# Mutations in a minibinder against a BadM/Rrf2 family regulator

The target is a BadM/Rrf2 family transcriptional regulator.

Target sequence: MQLNKFTDYALRLLMYVARPSDAPYTIAEIAKDLHVSQNHLVKVVHFMGKHKQEWIITIRGKGGGIRLNPEALNSNLGSIVRILQGDNQIVECNTPPCVLRSHCGLKGILDQALESFYQSLDQYTLGEVLQQSKSAPANSPIAFLQI

Starting binder sequence: QKKLSKEEIENRVMTLKYQIFYKFVAEFYPKNPKVKKEFLKIRKKSKSFDELYREFLKLPGVSNQAKFIEEQLPKMAKKYEKFILKKYKEKLKQ

Backbone model:
């Protein structure tokens, strides 16, 4: 199972903007450094800026860009991934309608497995994920603390 | 070129505070499943870092390390704030 591209880019964005910087990151520089299309990144940033202001802060105008909202570090990874994945189902039972739909135990078992996947991710916050990343840049807040 | 705003400093310092806290959770926090389960409950209920921090320190397995966090976290945040301000002043001289 793979995360969809929107989720993958959004997670990369969050990890990228958590890095220290003198100024907010522009979409152009994020897209360049992550090797993703600027068009895809604009869609991710638009979604987060409109619906997930607890994750990022968007700053408009000259010298603006994107900053991490520090509260994002307290977000459950499973909650982040659920939101970004949307209403993706493991099985499609309604389009086209499956003849077994009203008595199908397989869908229930698979839905439970998917929920277990998200509950496993809920054991971690974004802050814990970033702390577990090795080889942090020298100007990272975590690298600053290593003596 | 943007001036270093108070909001930018506060954002960076708060990010550091969270990262230090989660480093402590990962490296110094006892690997006891029952205590981790209680931590996850506290994290789910907490609305702010200060609330999360206070409730975490009340956990039975954490009390020995609570003094370390209370002493070190403010010092590290202050040191990082000074580093940011110094780096900004050095840029202005260039």
């Amino acid at each position: 199972m793979q995360l969809n591209k929107f989720t993958d880019y959004a997670l990369r964005l969050l990890m990228y903007v958590a890095r220290p910087s003198d100024a907010p990151y522009t979409i152009a520089e994020i897209a360049k450094d992550l090797h993703v299309s600027q068009n895809h990144l604009v869609k991710v940033v638009h979604f987060m800026g409109k619906h997930k202001q607890e994750w990022i802060i968007t700053i408009r105008g000259k010298g603006g860009g994107i900053r991490l909202n520090p509260e994002a570090l307290n977000s459950n990874l499973g909650s982040i991934v659920r939101i970004l994945q949307g209403d993706n189902q493991i099985v499609e039972c309604n389009t086209p309608p499956c003849v077994l739909r009203s008595h199908c135990g397989l869908k229930g078992i698979l839905d439970q497995a998917l929920e277990s996947f998200y509950q496993s991710l809920d054991q971690y916050t974004l802050g814990e994920v970033l702390q577990q990343s090795k080889s942090a840049p020298a100007n990272s807040p975590i690298a600053f603390l290593q003596i | 070129q943007k001036k270093l705003s108070k909001e930018e400093i506060e954002n960076r310092v708060m990010t550091l505070k969270y990262q230090i806290f989660y480093k402590f959770v990962a490296e110094f926090y006892p690997k006891n499943p029952k205590v981790k389960k209680e931590f996850l409950k506290i994290r789910k209920k907490s609305k702010s870092f200060d609330e999360l921090y206070r409730e975490f320190l009340k956990l039975p397995g954490v009390s020995n390390q609570a003094k370390f966090i209370e002493e070190q976290l403010p010092k590290m945040a202050k040191k990082y704030e000074k580093f940011i301000l110094k780096k900004y002043k050095e840029k202005l001289k260039q």

Nothing here has been tested in an assay; the structures and all effects on binding are a model's predictions.

## Step 1: Glu8→Met and Tyr18→Gln

What happens when the binder's first helix takes both Glu8→Met and Tyr18→Gln?

The pair ranks worse than the starting design, which remains the baseline. Neither version can be placed reliably on the target, so there are no contacts to explain the difference or to single out either mutation.

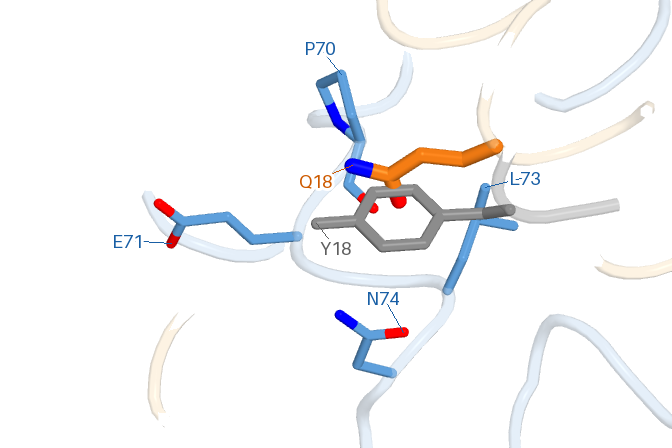
Binder Tyr18→Gln, with the old side chain gray, the new one orange, and target Pro70, Glu71, Leu73 and Asn74 blue. Each close-up shows one of several predicted models, with close polar atoms joined by dashes; the description keeps to bonds found in a majority of the models.

## Step 2: Tyr18→Ile

How does the binder fare with Tyr18→Ile alone?

This mutation is predicted to strengthen binding and enters the baseline. The binder, previously without a clear placement, now settles with Ile18 against target Pro70 and Leu73. A compact hydrophobic side chain probably suits that nonpolar patch better than tyrosine's large ring and hydroxyl.

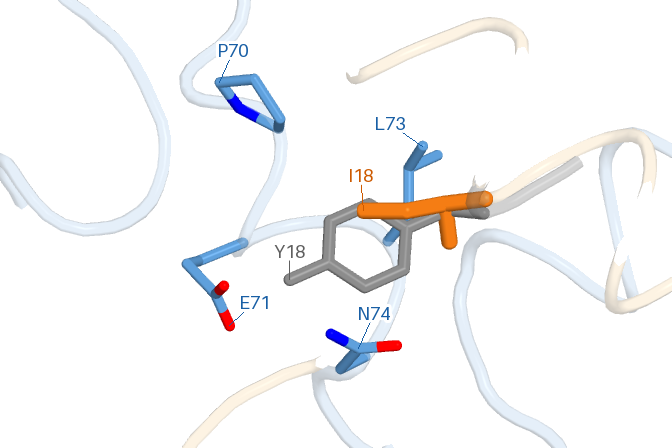
Binder Tyr18→Ile beside target Pro70, Glu71, Leu73 and Asn74.

## Step 3: Lys23→Ala

Does Lys23→Ala, farther along the binder's first helix, help or hurt?

It is expected to hurt, so Lys23 stays. The lysine rests against target Gln131 and Ile147, although it also lies near the like charge of target Lys134. With alanine, the binder's placement becomes uncertain. The long side chain's packing seems to be worth more than any relief from repulsion.

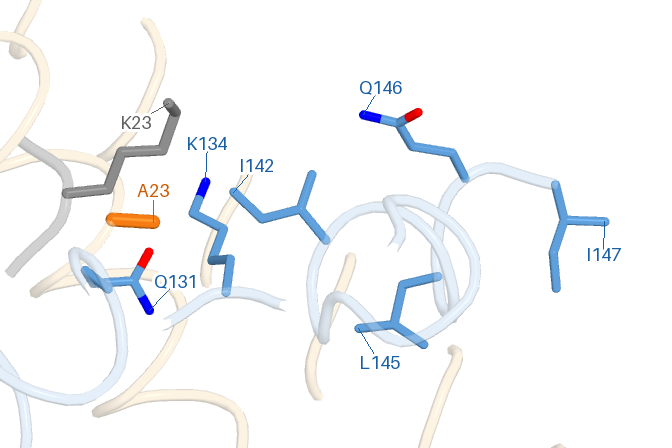
Binder Lys23→Ala with target residues including Gln131, Lys134 and Ile147.

## Step 4: Leu16→Tyr

What does an aromatic ring do in the binder's first helix, through Leu16→Tyr?

The variant ranks better and becomes the baseline. Leu16 packs against target Leu145, which tyrosine only grazes. Elsewhere, binder Arg12 gains a salt bridge to target Asp22, while binder Met76 loses contact with target Ile147. The benefit may be indirect, since the tyrosine's own contact does not account for it.

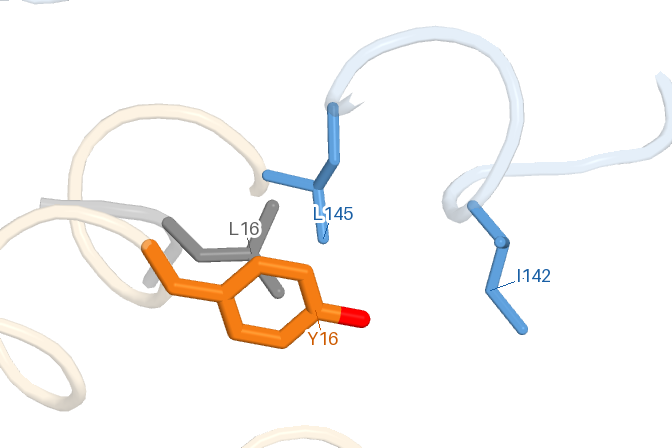
Binder Leu16→Tyr near target Ile142 and Leu145.

## Step 5: Ile20→Pro

How does the binder's first helix respond to Ile20→Pro?

Binding is predicted to weaken greatly, and the mutation is dropped. Ile20 only brushes target Phe144, yet the proline variant has no reliable placement. Proline lacks the backbone NH needed for helical hydrogen bonding, so it probably distorts the helix that also carries binder Ile18 and Lys23.

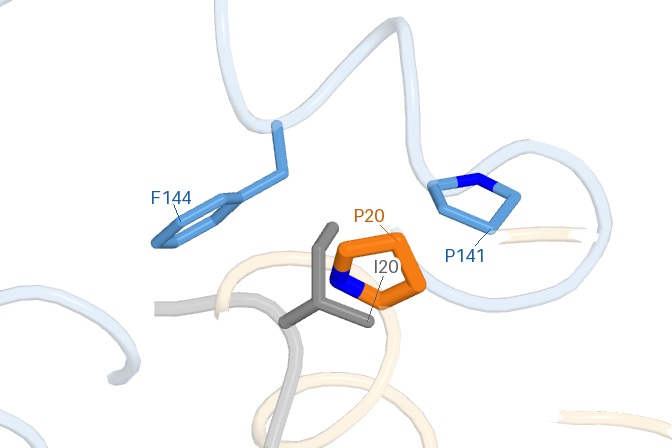
Binder Ile20→Pro laid onto the baseline pose, with target Pro141 and Phe144.

## Step 6: Arg43→His

What follows from Arg43→His in the binder's second helix?

The design ranks far worse, and Arg43 is kept. On the target, the arginine hydrogen-bonds to Asn76 and the backbone of Asp122, lies against Thr125 and forms a salt bridge with Glu128. The histidine variant has no dependable pose. Shorter and mostly uncharged, histidine is unlikely to span those partners.

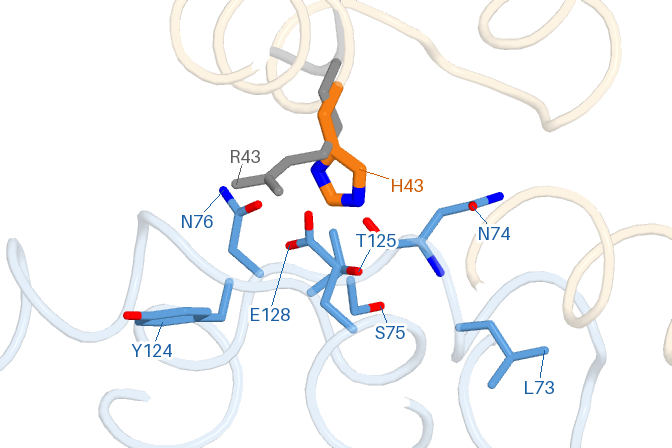
Binder Arg43→His overlaid on the baseline pose, with target residues including Asn76, Thr125 and Glu128.

## Step 7: Ala26→Val and Leu52→Gln

What is the effect of pairing Ala26→Val in the binder's first helix with Leu52→Gln in its third?

Together they are predicted to strengthen binding greatly, and both join the baseline. Where Ala26 hardly reaches target Gln131, valine nestles against target Glu128, Gln131 and Gln132. Where Leu52 skims target Asn74, glutamine hydrogen-bonds to it. Fuller packing and a polar partner for an amide are both plausible gains, but their shares cannot be separated.

The pose also shifts. Binder Arg43 gains a hydrogen bond to the backbone of target Asn74, and the backbone of binder Lys47 bonds to that same residue. Arg43 gives up its links to target Asp122 and Glu128, and binder Asn11 loses its hydrogen bond to the backbone of target Leu68.

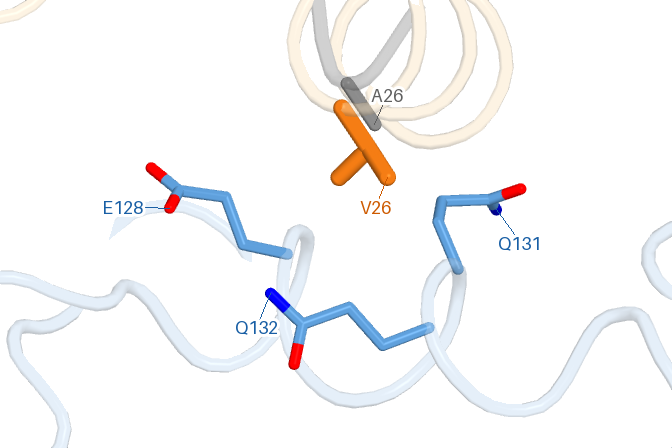
Binder Ala26→Val with target Glu128, Gln131 and Gln132.

## Step 8: Met14→Trp and Lys47→Asn

Where does the binder rank with Met14→Trp in its first helix and Lys47→Asn in a loop?

It ranks far worse, and neither mutation is retained. Met14 sits against target Pro70, and the Lys47 backbone bonds to target Asn74, whereas the variant cannot be placed with confidence. Tryptophan may crowd the patch, or asparagine may reshape the loop.

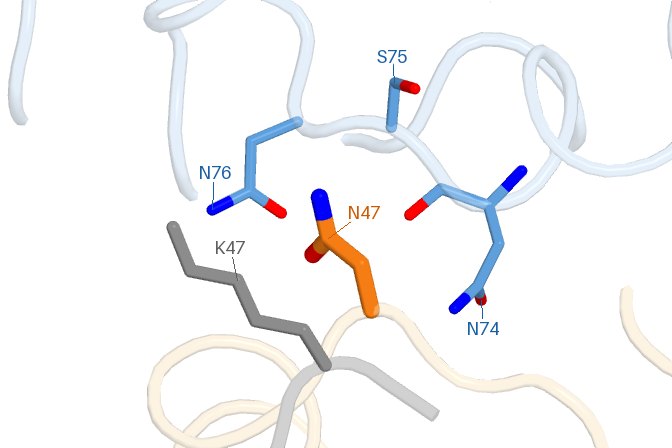
Binder Lys47→Asn laid onto the baseline pose, with target Asn74, Ser75 and Asn76.

## Step 9: Ile18→Val

Does trimming a carbon from the binder with Ile18→Val make a difference?

It is expected to hurt considerably, so Ile18 stays. Valine still meets target Leu73 but no longer reaches Pro70. Also lost are binder Asn11's packing with target Pro70, binder Arg12's salt bridge to target Asp22, and binder Arg43's bond to the target Asn74 backbone.

Binder Tyr22, Tyr29 and Arg43 gain contacts with target Leu73, Glu128 and Asp122, respectively, which apparently do not compensate. Isoleucine's extra reach may help seat the whole helix.

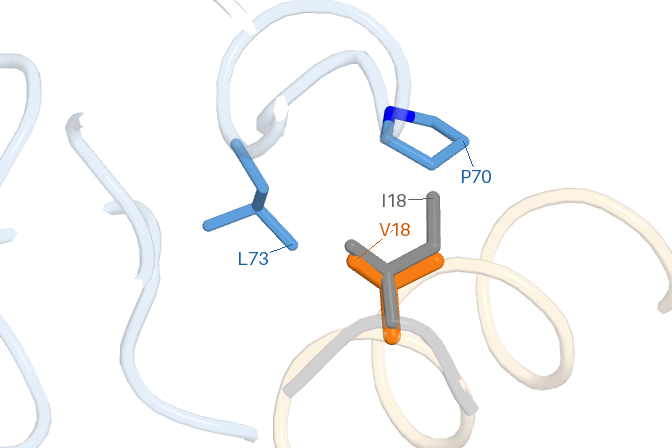
Binder Ile18→Val beside target Pro70 and Leu73.

## Step 10: Arg43→Asn

How does a neutral amide perform in the binder's second helix, with Arg43→Asn?

Predicted binding is much weaker, and the baseline holds. In the shifted pose, Arg43 hydrogen-bonds to target Asn74, including its backbone, and to Asn76, while leaning on Thr125. The variant has no clear pose. Asparagine can form hydrogen bonds too, but is probably too short to make these.

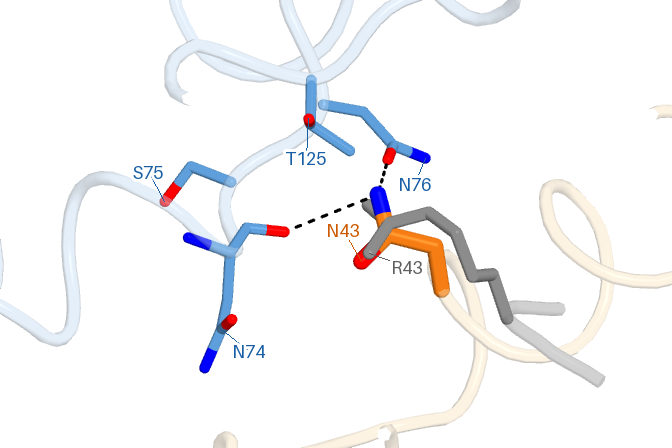
Binder Arg43→Asn with target Asn74, Ser75, Asn76 and Thr125.

## Step 11: Lys23→Arg and Val26→Phe

What comes of enlarging neighbouring side chains on the binder's first helix with Lys23→Arg and Val26→Phe?

The combination ranks far worse and is set aside. Both baseline residues touch target Gln131, and Val26 also meets target Glu128 and Gln132. After the mutations, the pose is uncertain. A phenyl ring may overfill the space that valine occupies, though arginine could also be responsible.

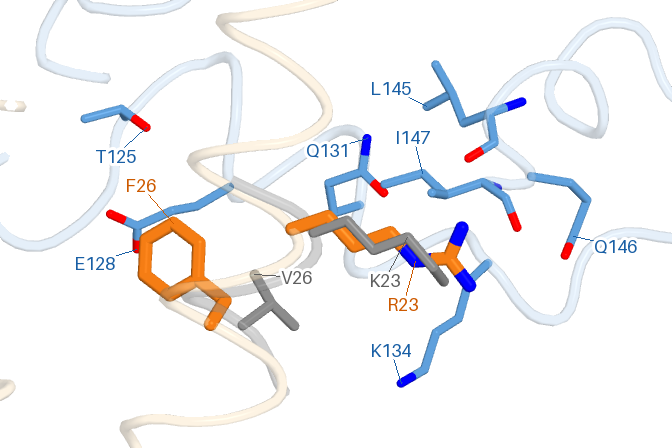
Binder Val26→Phe and Lys23→Arg overlaid on the baseline pose, with target residues including Glu128, Gln131 and Lys134.

## Step 12: Gln19→Met and Arg43→Lys

What if the binder takes Gln19→Met in its first helix and Arg43→Lys in its second?

This is predicted to weaken binding sharply, and both are discarded. Gln19 hydrogen-bonds to the backbone of target Ala18, rests on target Leu73 and bonds through its own backbone to target Gln131. The variant finds no reliable placement. Methionine lacks glutamine's amide, and lysine keeps the charge but lacks the branched head suited to bridging target Asn74 and Asn76. Either loss could matter.

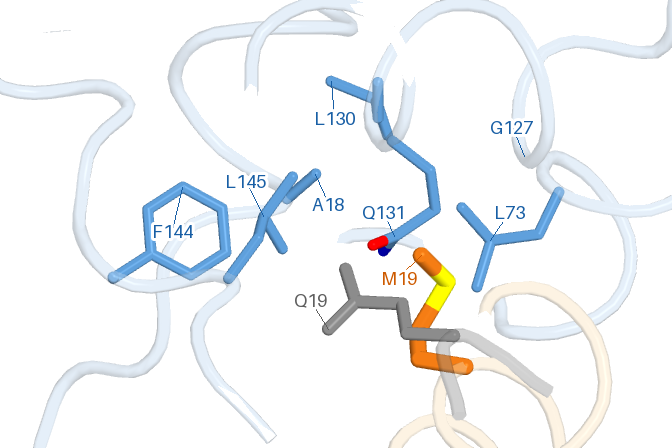
Binder Gln19→Met laid onto the baseline pose, with target residues including Ala18, Leu73 and Gln131.

## Step 13: Glu8→Gln

How does the binder fare when Glu8→Gln removes a charge from its first helix?

It ranks far worse, leaving Glu8 in the baseline. Glutamate forms a salt bridge with target Arg67, while glutamine merely grazes target Ile59. The backbone bond from binder Lys47 to target Asn74 also disappears. Because glutamate and glutamine are so alike in shape, the negative charge is probably what counts.

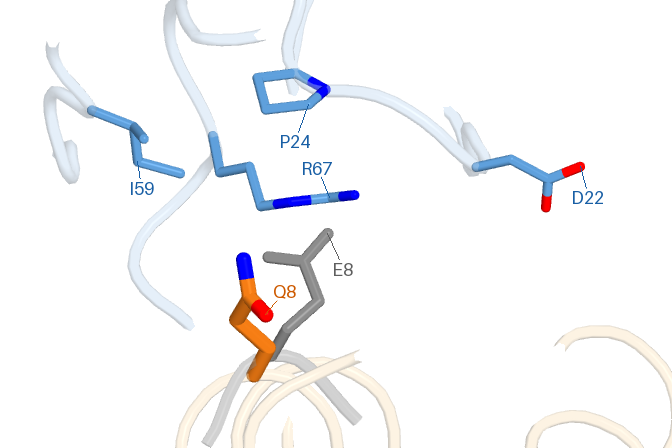
Binder Glu8→Gln with target Asp22, Pro24, Ile59 and Arg67.

## Step 14: Lys87→Phe

What does Lys87→Phe do in the binder's fourth helix?

The mutation is expected to hurt and is not kept. Both side chains lie against target Asp22, but only lysine forms a salt bridge with it, which suggests that packing alone is not enough. Binder Arg12 also loses its salt bridge to target Asp22 and its packing with target Arg67, and binder Lys47 loses its backbone bond to target Asn74.

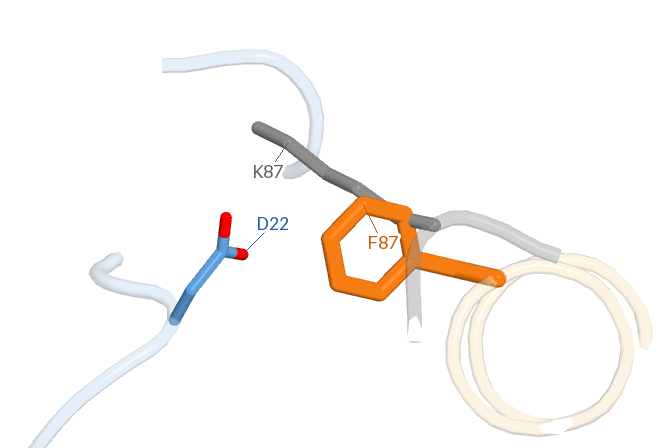
Binder Lys87→Phe beside target Asp22.

## Step 15: Ile18→Trp and Gln19→Leu

How do the adjacent mutations Ile18→Trp and Gln19→Leu affect the binder?

They are predicted to weaken binding substantially, so the baseline is unchanged. Ile18 and Gln19 share target Leu73, with Ile18 also covering target Pro70 and Gln19 bonding to target Ala18 and Gln131. No trustworthy pose emerges for the variant. Tryptophan may be too bulky, and leucine's side chain cannot hydrogen-bond, but neither effect is isolated.

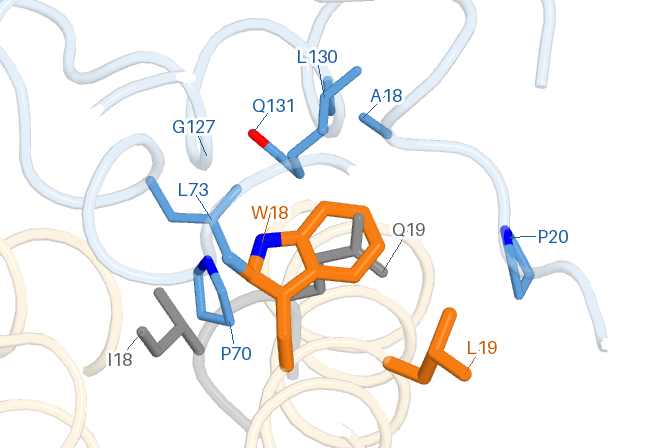
Binder Ile18→Trp and Gln19→Leu with target residues including Ala18, Pro70, Leu73 and Gln131.

## Step 16: Lys47→Leu

What happens with Lys47→Leu in the loop after the binder's second helix?

The variant ranks far worse, and Lys47 remains. Its backbone hydrogen bond to target Asn74 gives way to a glancing contact. The pose shifts, and binder Arg12 and Arg43 lose their bonds to the backbones of target Ser21 and Asn74, respectively. Leucine has the same backbone atoms as lysine, so it may act by changing how the loop sits.

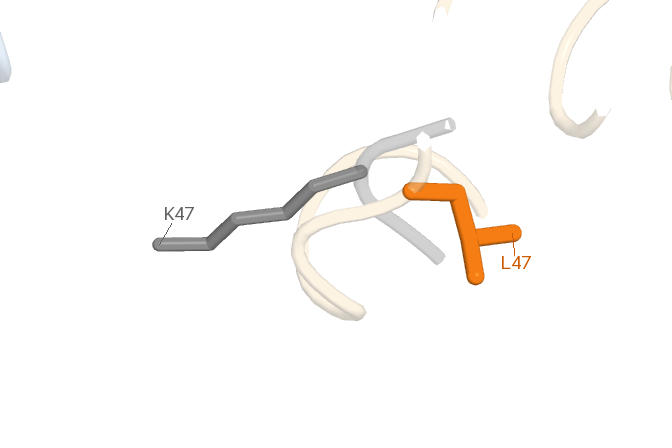
Binder Lys47→Leu, with no target residue close enough to be drawn.

## Step 17: Tyr22→Arg

Does Tyr22→Arg in the binder's first helix help or hurt?

It is expected to hurt badly, and Tyr22 is retained. The tyrosine hydrogen-bonds to target Asn74 and lies across target Thr125, Gly127 and Glu128. With arginine, the binder has no settled placement. Although Glu128 offers an opposite charge, a flexible chain probably cannot replace a flat ring with a polar tip.

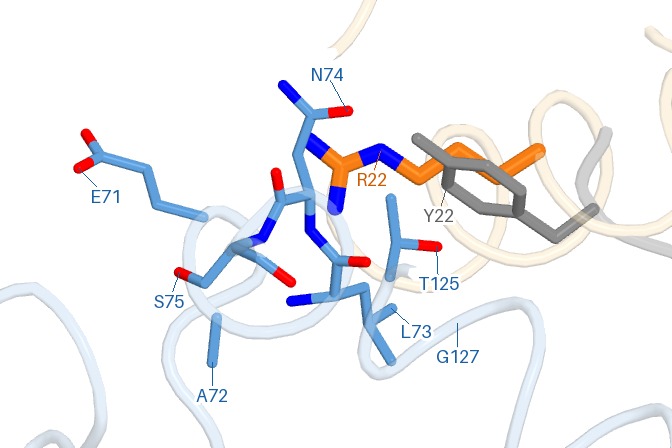
Binder Tyr22→Arg overlaid on the baseline pose, with target residues including Asn74, Thr125 and Gly127.

## The final design and what the target wants

The best design is the baseline from step 7. It carries Leu16→Tyr, Tyr18→Ile, Ala26→Val and Leu52→Gln, ranks far better than the start and has a confidently predicted interface.

Final binder sequence: QKKLSKEEIENRVMTYKIQIFYKFVVEFYPKNPKVKKEFLKIRKKSKSFDEQYREFLKLPGVSNQAKFIEEQLPKMAKKYEKFILKKYKEKLKQ

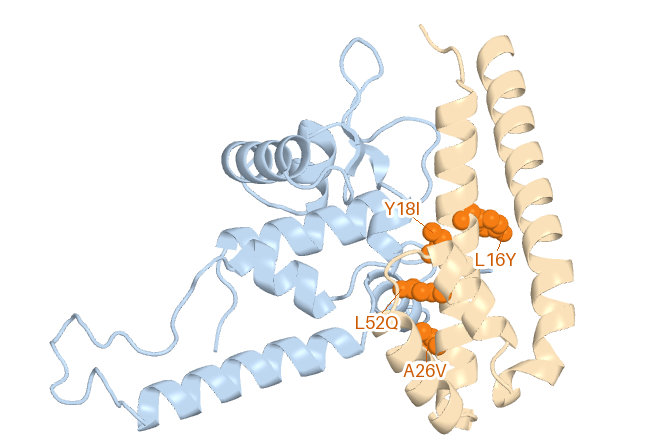
The final complex, with the target pale blue, the binder pale orange and the side chains that differ from the start as orange spheres.

The predictions favor a binder whose first helix presents medium-sized hydrophobic side chains: Ile18 across target Pro70 and Leu73, and Val26 against target Glu128, Gln131 and Gln132. Between them, binder Gln19 and Tyr22 combine packing with hydrogen bonds, and the long chain of Lys23 rests on target Gln131. Tyrosine is preferred to leucine at binder position 16, perhaps indirectly.

Around target Asn74, the favored partners are polar: binder Arg43, which also reaches target Asn76 and Thr125, together with binder Gln52 and the Lys47 backbone. The evidence supports Gln52 and Val26 only as a pair. Complementary charges are favored too, with binder Glu8 facing target Arg67, and binder Arg12 and Lys87 facing target Asp22.

On the binder, the predictions argue against proline in the middle of the first helix, neutralizing Glu8 or Lys87, shortening Ile18, Lys23 or Arg43, and introducing arginine at 22 or leucine at 47. Large aromatics at 14, 18 and 26 also appear in poorly ranked variants, although each of those mutations comes with a second one.